# A nanobody against the calponin-homology domain of calmin

The target is the calponin-homology domain of human calmin: RKAIKALLAWVQRKTRKYGVAVQDFAGSWRSGLAFLAVIKAIDPSLVDMKQALENSTRENLEKAFSIAQDALHIPRLLEPEDIMVDTPDEQSIMTYVAQFLERFP

The starting nanobody, numbered sequentially like the target, is: QVQLQESGGGLVQAGGSLRLSCAASERVISTGSAGWYRQAPGKEREFVATIPREGGTGYADSVKGRFTISRDNAKNTVYLQMNSLKPEDTAVYYCAARTILAWRLLRYWGQGTQVTVSS

Structure prediction before any mutation:
């Protein structure tokens, strides 16, 4: 799908310099680091990636969704429990991540 | 209005089993994610289990291996099979459904069903 590949390429450009590999819209997002890396690429003042490596998965997910909503005005479409599953729903993650591309192309 | 209705709660002895059901008046369970939460007296509501629209399930650490969430999309119903129950599992259990519509997360809650586990 062209839309899926374009969104993935956009994310990879945003996350590469923070050492976060994103290869899909499911398992690559389970740690919460990919969400935080996207936010940091948009506004570096919002995220401390060193601290994120020390935080739990739940803390990182909660911070990512809260910061995105409060500072970047991205509607909170996901909760940590949507990501902290065996296999997260790809369409839900793509829908959420696409909002970042829409607002910050 | 979307209505979620839990059933299957009750009194059970420790080590026993219960199966909770939650049916929705509209297709919000079959088309979104669904889950179970619980609230014991004097405590905050806590996450128990979730089943996403697609993909794999998730559980709170305190219930892993004992509880199983499942879904029947044809019946627009989510289930929680609770085995090896402990007195600590005593709580009001709430069904929840979450769906994304028009770039908003819509969240629906049931009224709750009491589960009491006696020693």
């Amino acid at each position: 799908r062209k839309a899926i590949k374009a969104l993935l390429a956009w994310v990879q450009r945003k996350t590469r310099k923070y050492g976060v590999a994103v290869q899909d819209f499911a398992g690559s997002w389970r740690s919460g680091l990919a969400f935080l890396a996207v936010i940091k690429a948009i506004d570096p003042s919002l995220v401390d990636m060193k601290q994120a490596l020390e935080n739990s998965t739940r803390e990182n997910l909660e911070k990512a969704f809260s910061i995105a909503q409060d500072a970047l005005h991205i509607p909170r479409l996901l909760e940590p429990e949507d990501i902290m599953v065996d296999t997260p729903d790809e369409q839900s993650i793509m829908t959420y991540v696409a909002q970042f591309l829409e607002r910050f192309p | 209005q979307v209505q979620l209705q839990e059933s299957g709660g009750g009194l059970v002895q420790a080590g026993g089993s219960l199966r909770l059901s939650c049916a929705a008046s509209e297709r919000v369970i079959s088309t979104g994610s669904a889950g179970w939460y619980r609230q014991a007296p004097g405590k905050e509501r806590e996450f128990v289990a979730t089943i996403p629209r697609e993909g794999g399930t998730g559980y709170a650490d305190s219930v892993k291996g004992r509880f199983t969430i499942s879904r029947d999309n044809a019946k627009n119903t989510v289930y929680l099979q609770m085995n090896s129950l402990k007195p600590e599992d005593t709580a009001v259990y709430y069904c929840a459904a979450r769906t994304i519509l028009a770039w908003r997360l819509l969240r629906y809650w049931g009224q709750g069903t009491q589960v009491t586990v006696s020693s």

Every structure and binding outcome here is a computational prediction, and none comes from an experiment.

## CDR3 at target Leu77

The first step puts isoleucine in place of the binder's Leu105, which rests against target Leu77. If this mutation is made, the nanobody is predicted to bind worse, so the starting design remains the parent sequence, the one carried forward. No reliable bound structure emerges. Isoleucine branches closer to the backbone than leucine, which may spoil the hydrophobic fit.

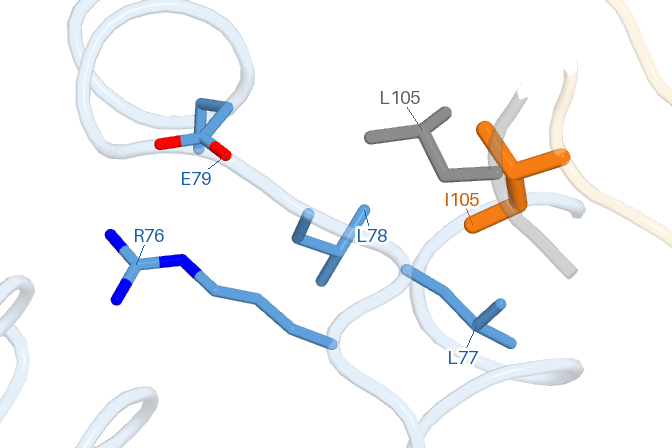
Isoleucine (orange) in place of Leu105 (gray), overlaid on the parent's pose, with target Arg76, Leu77, Leu78 and Glu79 in blue. Here and below, any dashes link polar atoms that lie close in one sampled model; a bond that most other predictions lack is treated as absent in the text.

## CDR2 along the target loop from Met84 to Asp89

Next comes threonine in place of the binder's Glu54, which has a backbone hydrogen bond to target Asp89. The threonine variant is expected to bind less strongly than the parent sequence. Its placement is uncertain, so contacts cannot explain the loss.

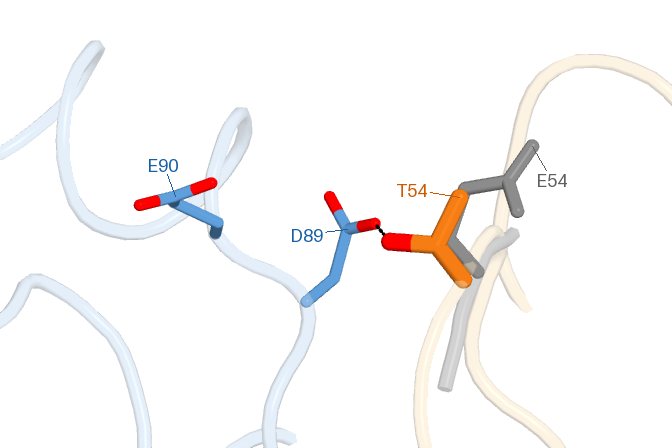
Threonine in place of Glu54, with target Asp89 and Glu90.

Arginine in place of Glu54 reverses the charge at that same backbone contact. This variant is predicted to associate less readily than the parent sequence. A positive residue near target Asp89 looks attractive on paper, but no dependable model supports a salt bridge, and opposite charge alone seems insufficient.

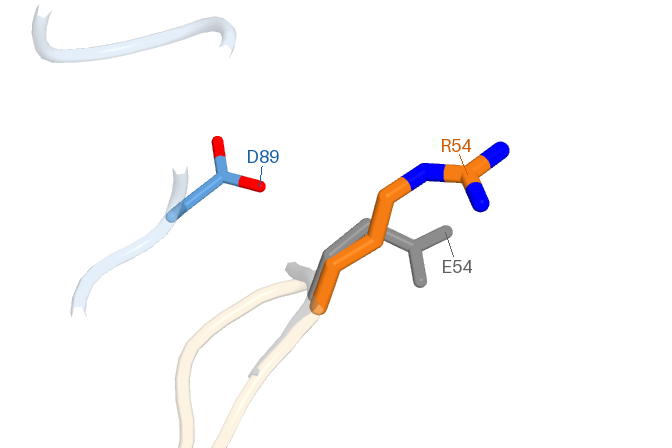
Arginine in place of Glu54, overlaid on the parent's pose beside target Asp89.

Tyrosine in place of Glu54 offers target Asp89 a neutral aromatic neighbor. In the prediction, this impairs binding, and the bound geometry is again unresolved. Three different replacements now suggest that simply removing the acid does not help this parent sequence.

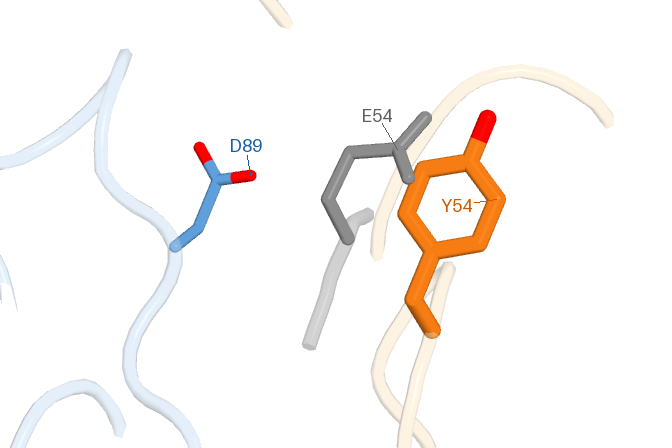
Tyrosine in place of Glu54, with target Asp89.

The next mutation is valine in place of the binder's Gly58, which only grazes target Met84 and Val85. Judged against the parent sequence, it confers diminished predicted binding. There is no trustworthy structure to inspect, but a branched side chain may not fit where glycine sits.

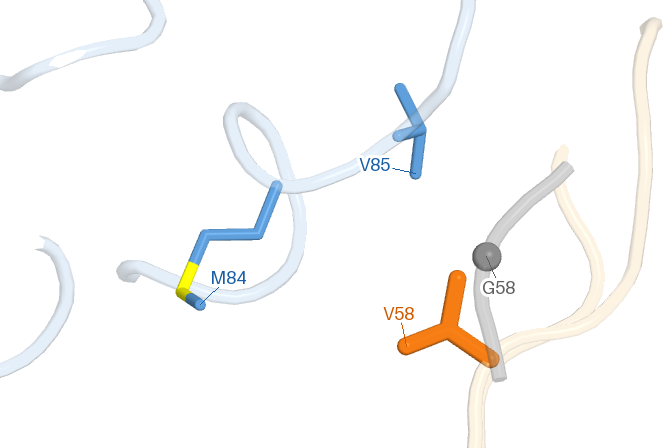
Valine in place of Gly58, with target Met84 and Val85.

Threonine in place of the binder's Pro52 alters a residue in light contact with target Thr87 and Asp89. With this mutation, the nanobody is expected to bind better, and Thr52 joins the parent sequence. Threonine packs against target Val85, while binder Thr57 gains a backbone hydrogen bond to target Asp86.

Other contacts suffer. Binder Arg53 stops packing against target Gln91, binder Gly56 loses its backbone bond with target Thr87, and binder Glu54 loses its bond to target Asp89 while their negative charges come close. The new packing, perhaps with release from proline's rigid ring, seems to outweigh these costs.

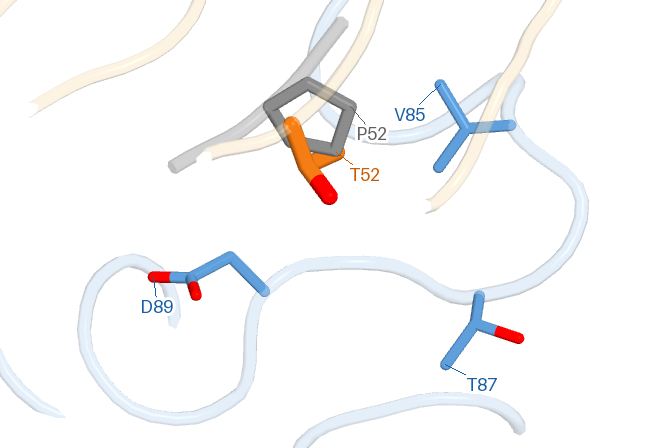
Threonine in place of Pro52, with target Val85, Thr87 and Asp89.

## CDR3 against the target's helices

This step puts leucine in place of the binder's Trp103, which lies against target Thr95 and Gln99. The leucine variant is predicted to bind more strongly and becomes the parent sequence. Leu103 keeps only the Gln99 contact, but binder Tyr37 now packs against target Glu81, and binder Arg98 against target Glu79. The smaller side chain may let the rest of the nanobody settle closer.

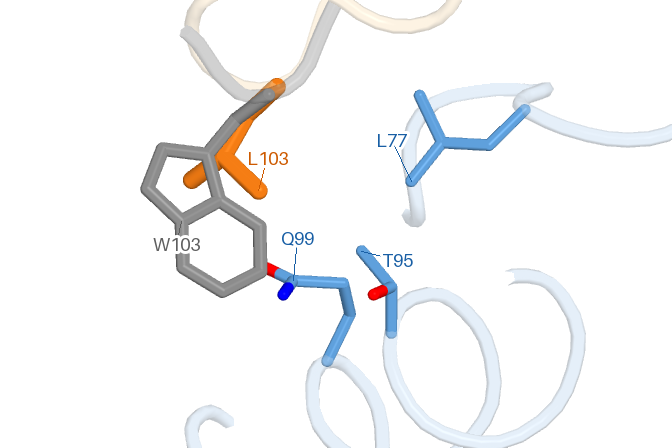
Leucine in place of Trp103, with target Leu77, Thr95 and Gln99.

Aspartate in place of the binder's Arg98 changes a residue that leans on target Glu79 and forms a salt bridge with target Asp82. The variant is computed to associate far less readily than the parent sequence. It cannot be placed with confidence, but the likely cause is a lost salt bridge compounded by repulsion from an acidic patch.

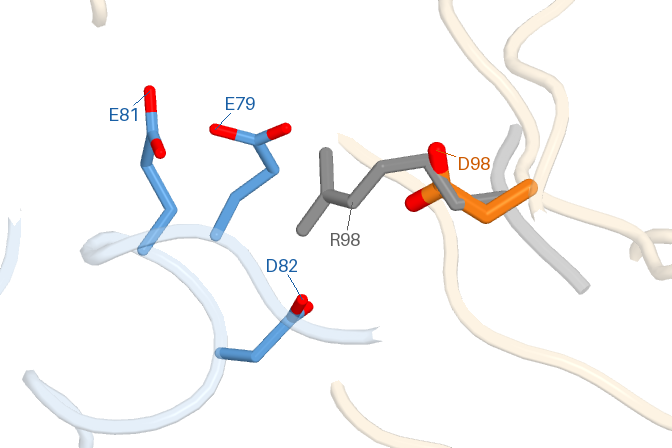
Aspartate in place of Arg98, overlaid on the parent's pose, with target Glu79, Glu81 and Asp82.

## CDR2 from target Val85 to Asp89

Next is aspartate in place of the binder's Gly56, which brushes target Val85, Asp86 and Thr87. This mutation is predicted to impair binding severely. No clear bound arrangement results, though both crowding and repulsion from Asp86 are plausible.

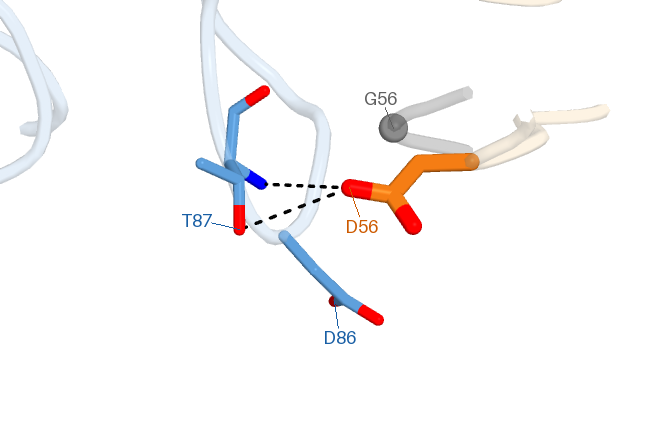
Aspartate in place of Gly56, with target Asp86 and Thr87.

Arginine in place of the binder's Thr52 replaces the side chain resting on target Val85. Judged against the parent sequence, it confers greatly diminished binding in the prediction. The structure is uncertain, but a long, charged residue probably suits this small hydrophobic contact poorly.

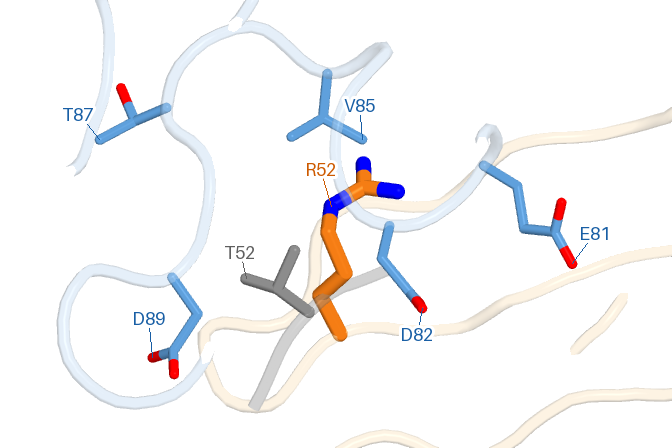
Arginine in place of Thr52, with target Glu81, Asp82, Val85, Thr87 and Asp89.

Valine in place of Gly56 adds a nonpolar side chain where the binder skims target Val85 through Thr87. If this mutation is made, the nanobody is expected to bind far worse. The model gives no firm placement, but valine is neutral, so charge cannot be the whole difficulty here.

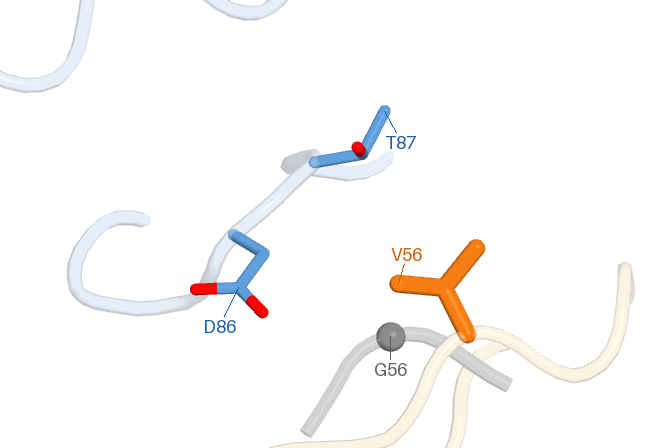
Valine in place of Gly56, with target Asp86 and Thr87.

Serine in place of Gly56 brings a small polar group to the same light contact. The serine variant is predicted to bind less strongly than the parent sequence. Serine packs against target Val85 and Thr87 and hydrogen-bonds to the backbone of Asp86 and Thr87. However, binder Thr57 loses a backbone hydrogen bond to target Asp86, and binder Arg98 loses its packing on target Glu79. The local gains apparently displace more valuable contacts.

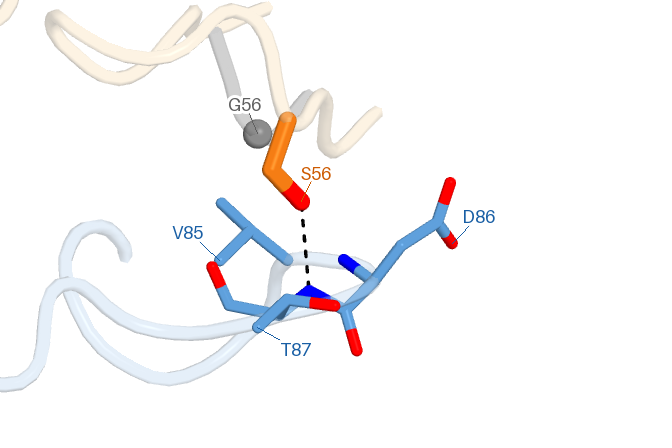
Serine in place of Gly56, with target Val85, Asp86 and Thr87.

Tyrosine in place of Gly56 sets an aromatic ring beside that stretch of target loop. This variant is modelled as associating far less readily than the parent sequence. Tyrosine lies against target Asp86 and Thr87, and binder Thr57 again loses a bond to Asp86. All four replacements fit the idea that this position needs glycine's small size or backbone freedom, with serine disturbing it least.

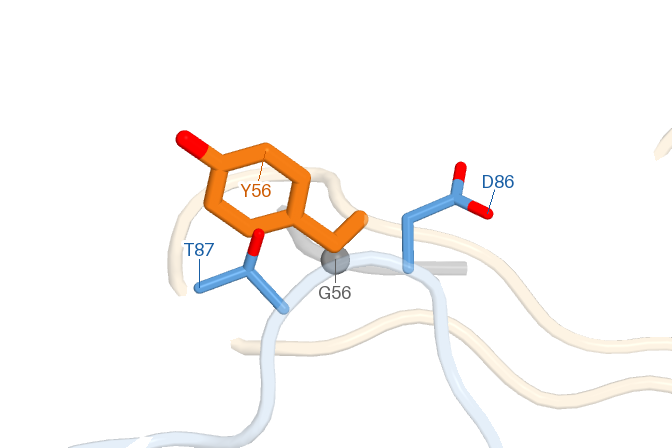
Tyrosine in place of Gly56, with target Asp86 and Thr87.

The following step puts serine in place of the binder's Glu54, whose negative charge now sits near that of target Asp89. This is predicted to improve binding, and Ser54 enters the parent sequence. Serine hydrogen-bonds to Asp89 and binder Arg53 gains packing on target Asp89 and Gln91, although binder Tyr37 loses its hydrogen bond to target Glu81.

Exchanging repulsion for a hydrogen bond probably explains the gain. Threonine, arginine and tyrosine also removed the acid, but they are larger and were tried alongside Pro52 and Trp103, so size and context cannot be separated.

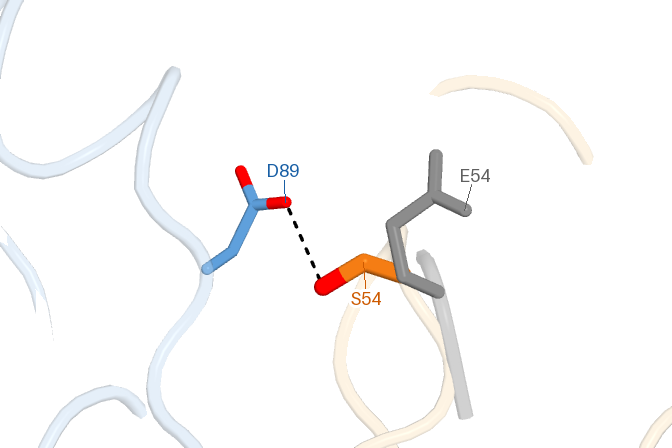
Serine in place of Glu54, with target Asp89.

## CDR3 from target Leu77 to Asp82, and CDR1

Leucine in place of the binder's Ile100 reshapes a side chain that presses on target Leu77. Judged against the parent sequence, it confers weaker predicted binding. Leucine still touches Leu77, and binder Arg107 is no longer close to the like-charged target Arg76, so the contacts do not explain the result.

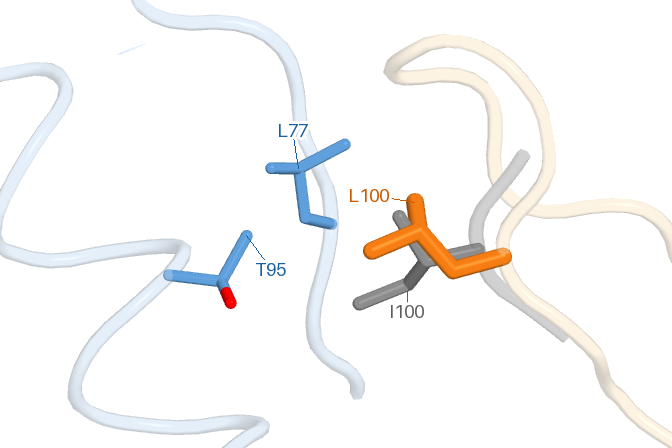
Leucine in place of Ile100, with target Leu77 and Thr95.

Asparagine in place of the binder's Arg98 puts a neutral amide where arginine touches target Glu79 and pairs with target Asp82. With this mutation, the nanobody is expected to bind far worse. Asparagine hardly reaches Asp82, binder Leu103 loses its packing on target Gln99, and binder Arg107 again parts from target Arg76. Together with the aspartate variant, this suggests that arginine's positive charge, its reach or both are needed.

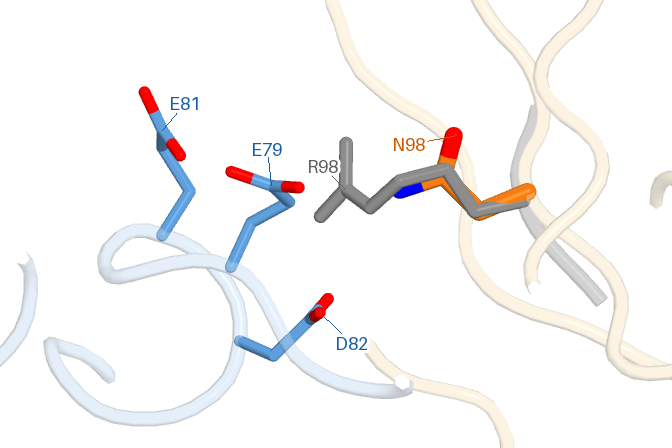
Asparagine in place of Arg98, with target Glu79, Glu81 and Asp82.

Serine in place of the binder's Thr31 alters a CDR1 residue that has no consistent contact with the target. The serine variant is predicted to bind about as strongly, and the parent sequence keeps threonine. Serine makes no lasting contact either, which probably explains the indifference.

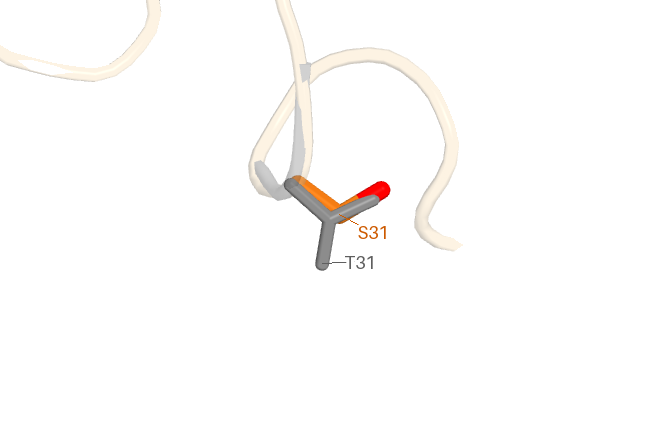
Serine in place of Thr31, with no target residue near enough to draw.

## The whole interface

The best design carries threonine in place of Pro52, serine in place of Glu54 and leucine in place of Trp103. It is predicted to bind far better than the starting nanobody, with a confidently modelled interface.

Its sequence is: QVQLQESGGGLVQAGGSLRLSCAASERVISTGSAGWYRQAPGKEREFVATITRSGGTGYADSVKGRFTISRDNAKNTVYLQMNSLKPEDTAVYYCAARTILALRLLRYWGQGTQVTVSS

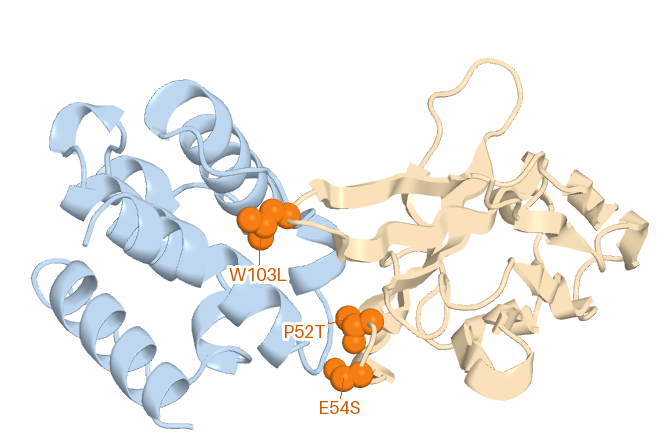
The final complex, with the target pale blue, the binder pale orange and the side chains that differ from the start as orange spheres.

The predictions favor a binder that meets this target's acidic residues with long, positive side chains. Binder Arg98 pairs with target Asp82, Arg53 with target Asp89 and Arg107 with target Glu79, though only Arg98 is tested by mutation. Binder Ser33 adds a hydrogen bond to target Asp82, while binder Phe47 and Thr50 rest against target Glu81.

In CDR2, the models favor compact residues: threonine at 52 against target Val85, serine at 54 beside target Asp89, and glycines at 56 and 58, flanking the backbone bonds between binder Thr57 and target Asp86. In CDR3, they favor specific aliphatic shapes, with Ile100 and Leu105 on target Leu77 and leucine rather than tryptophan at 103 against target Gln99.

The changes they disfavor are a short neutral or acidic residue at binder position 98, arginine at 52, side chains at 56, valine at 58, and swaps between leucine and isoleucine at 100 or 105.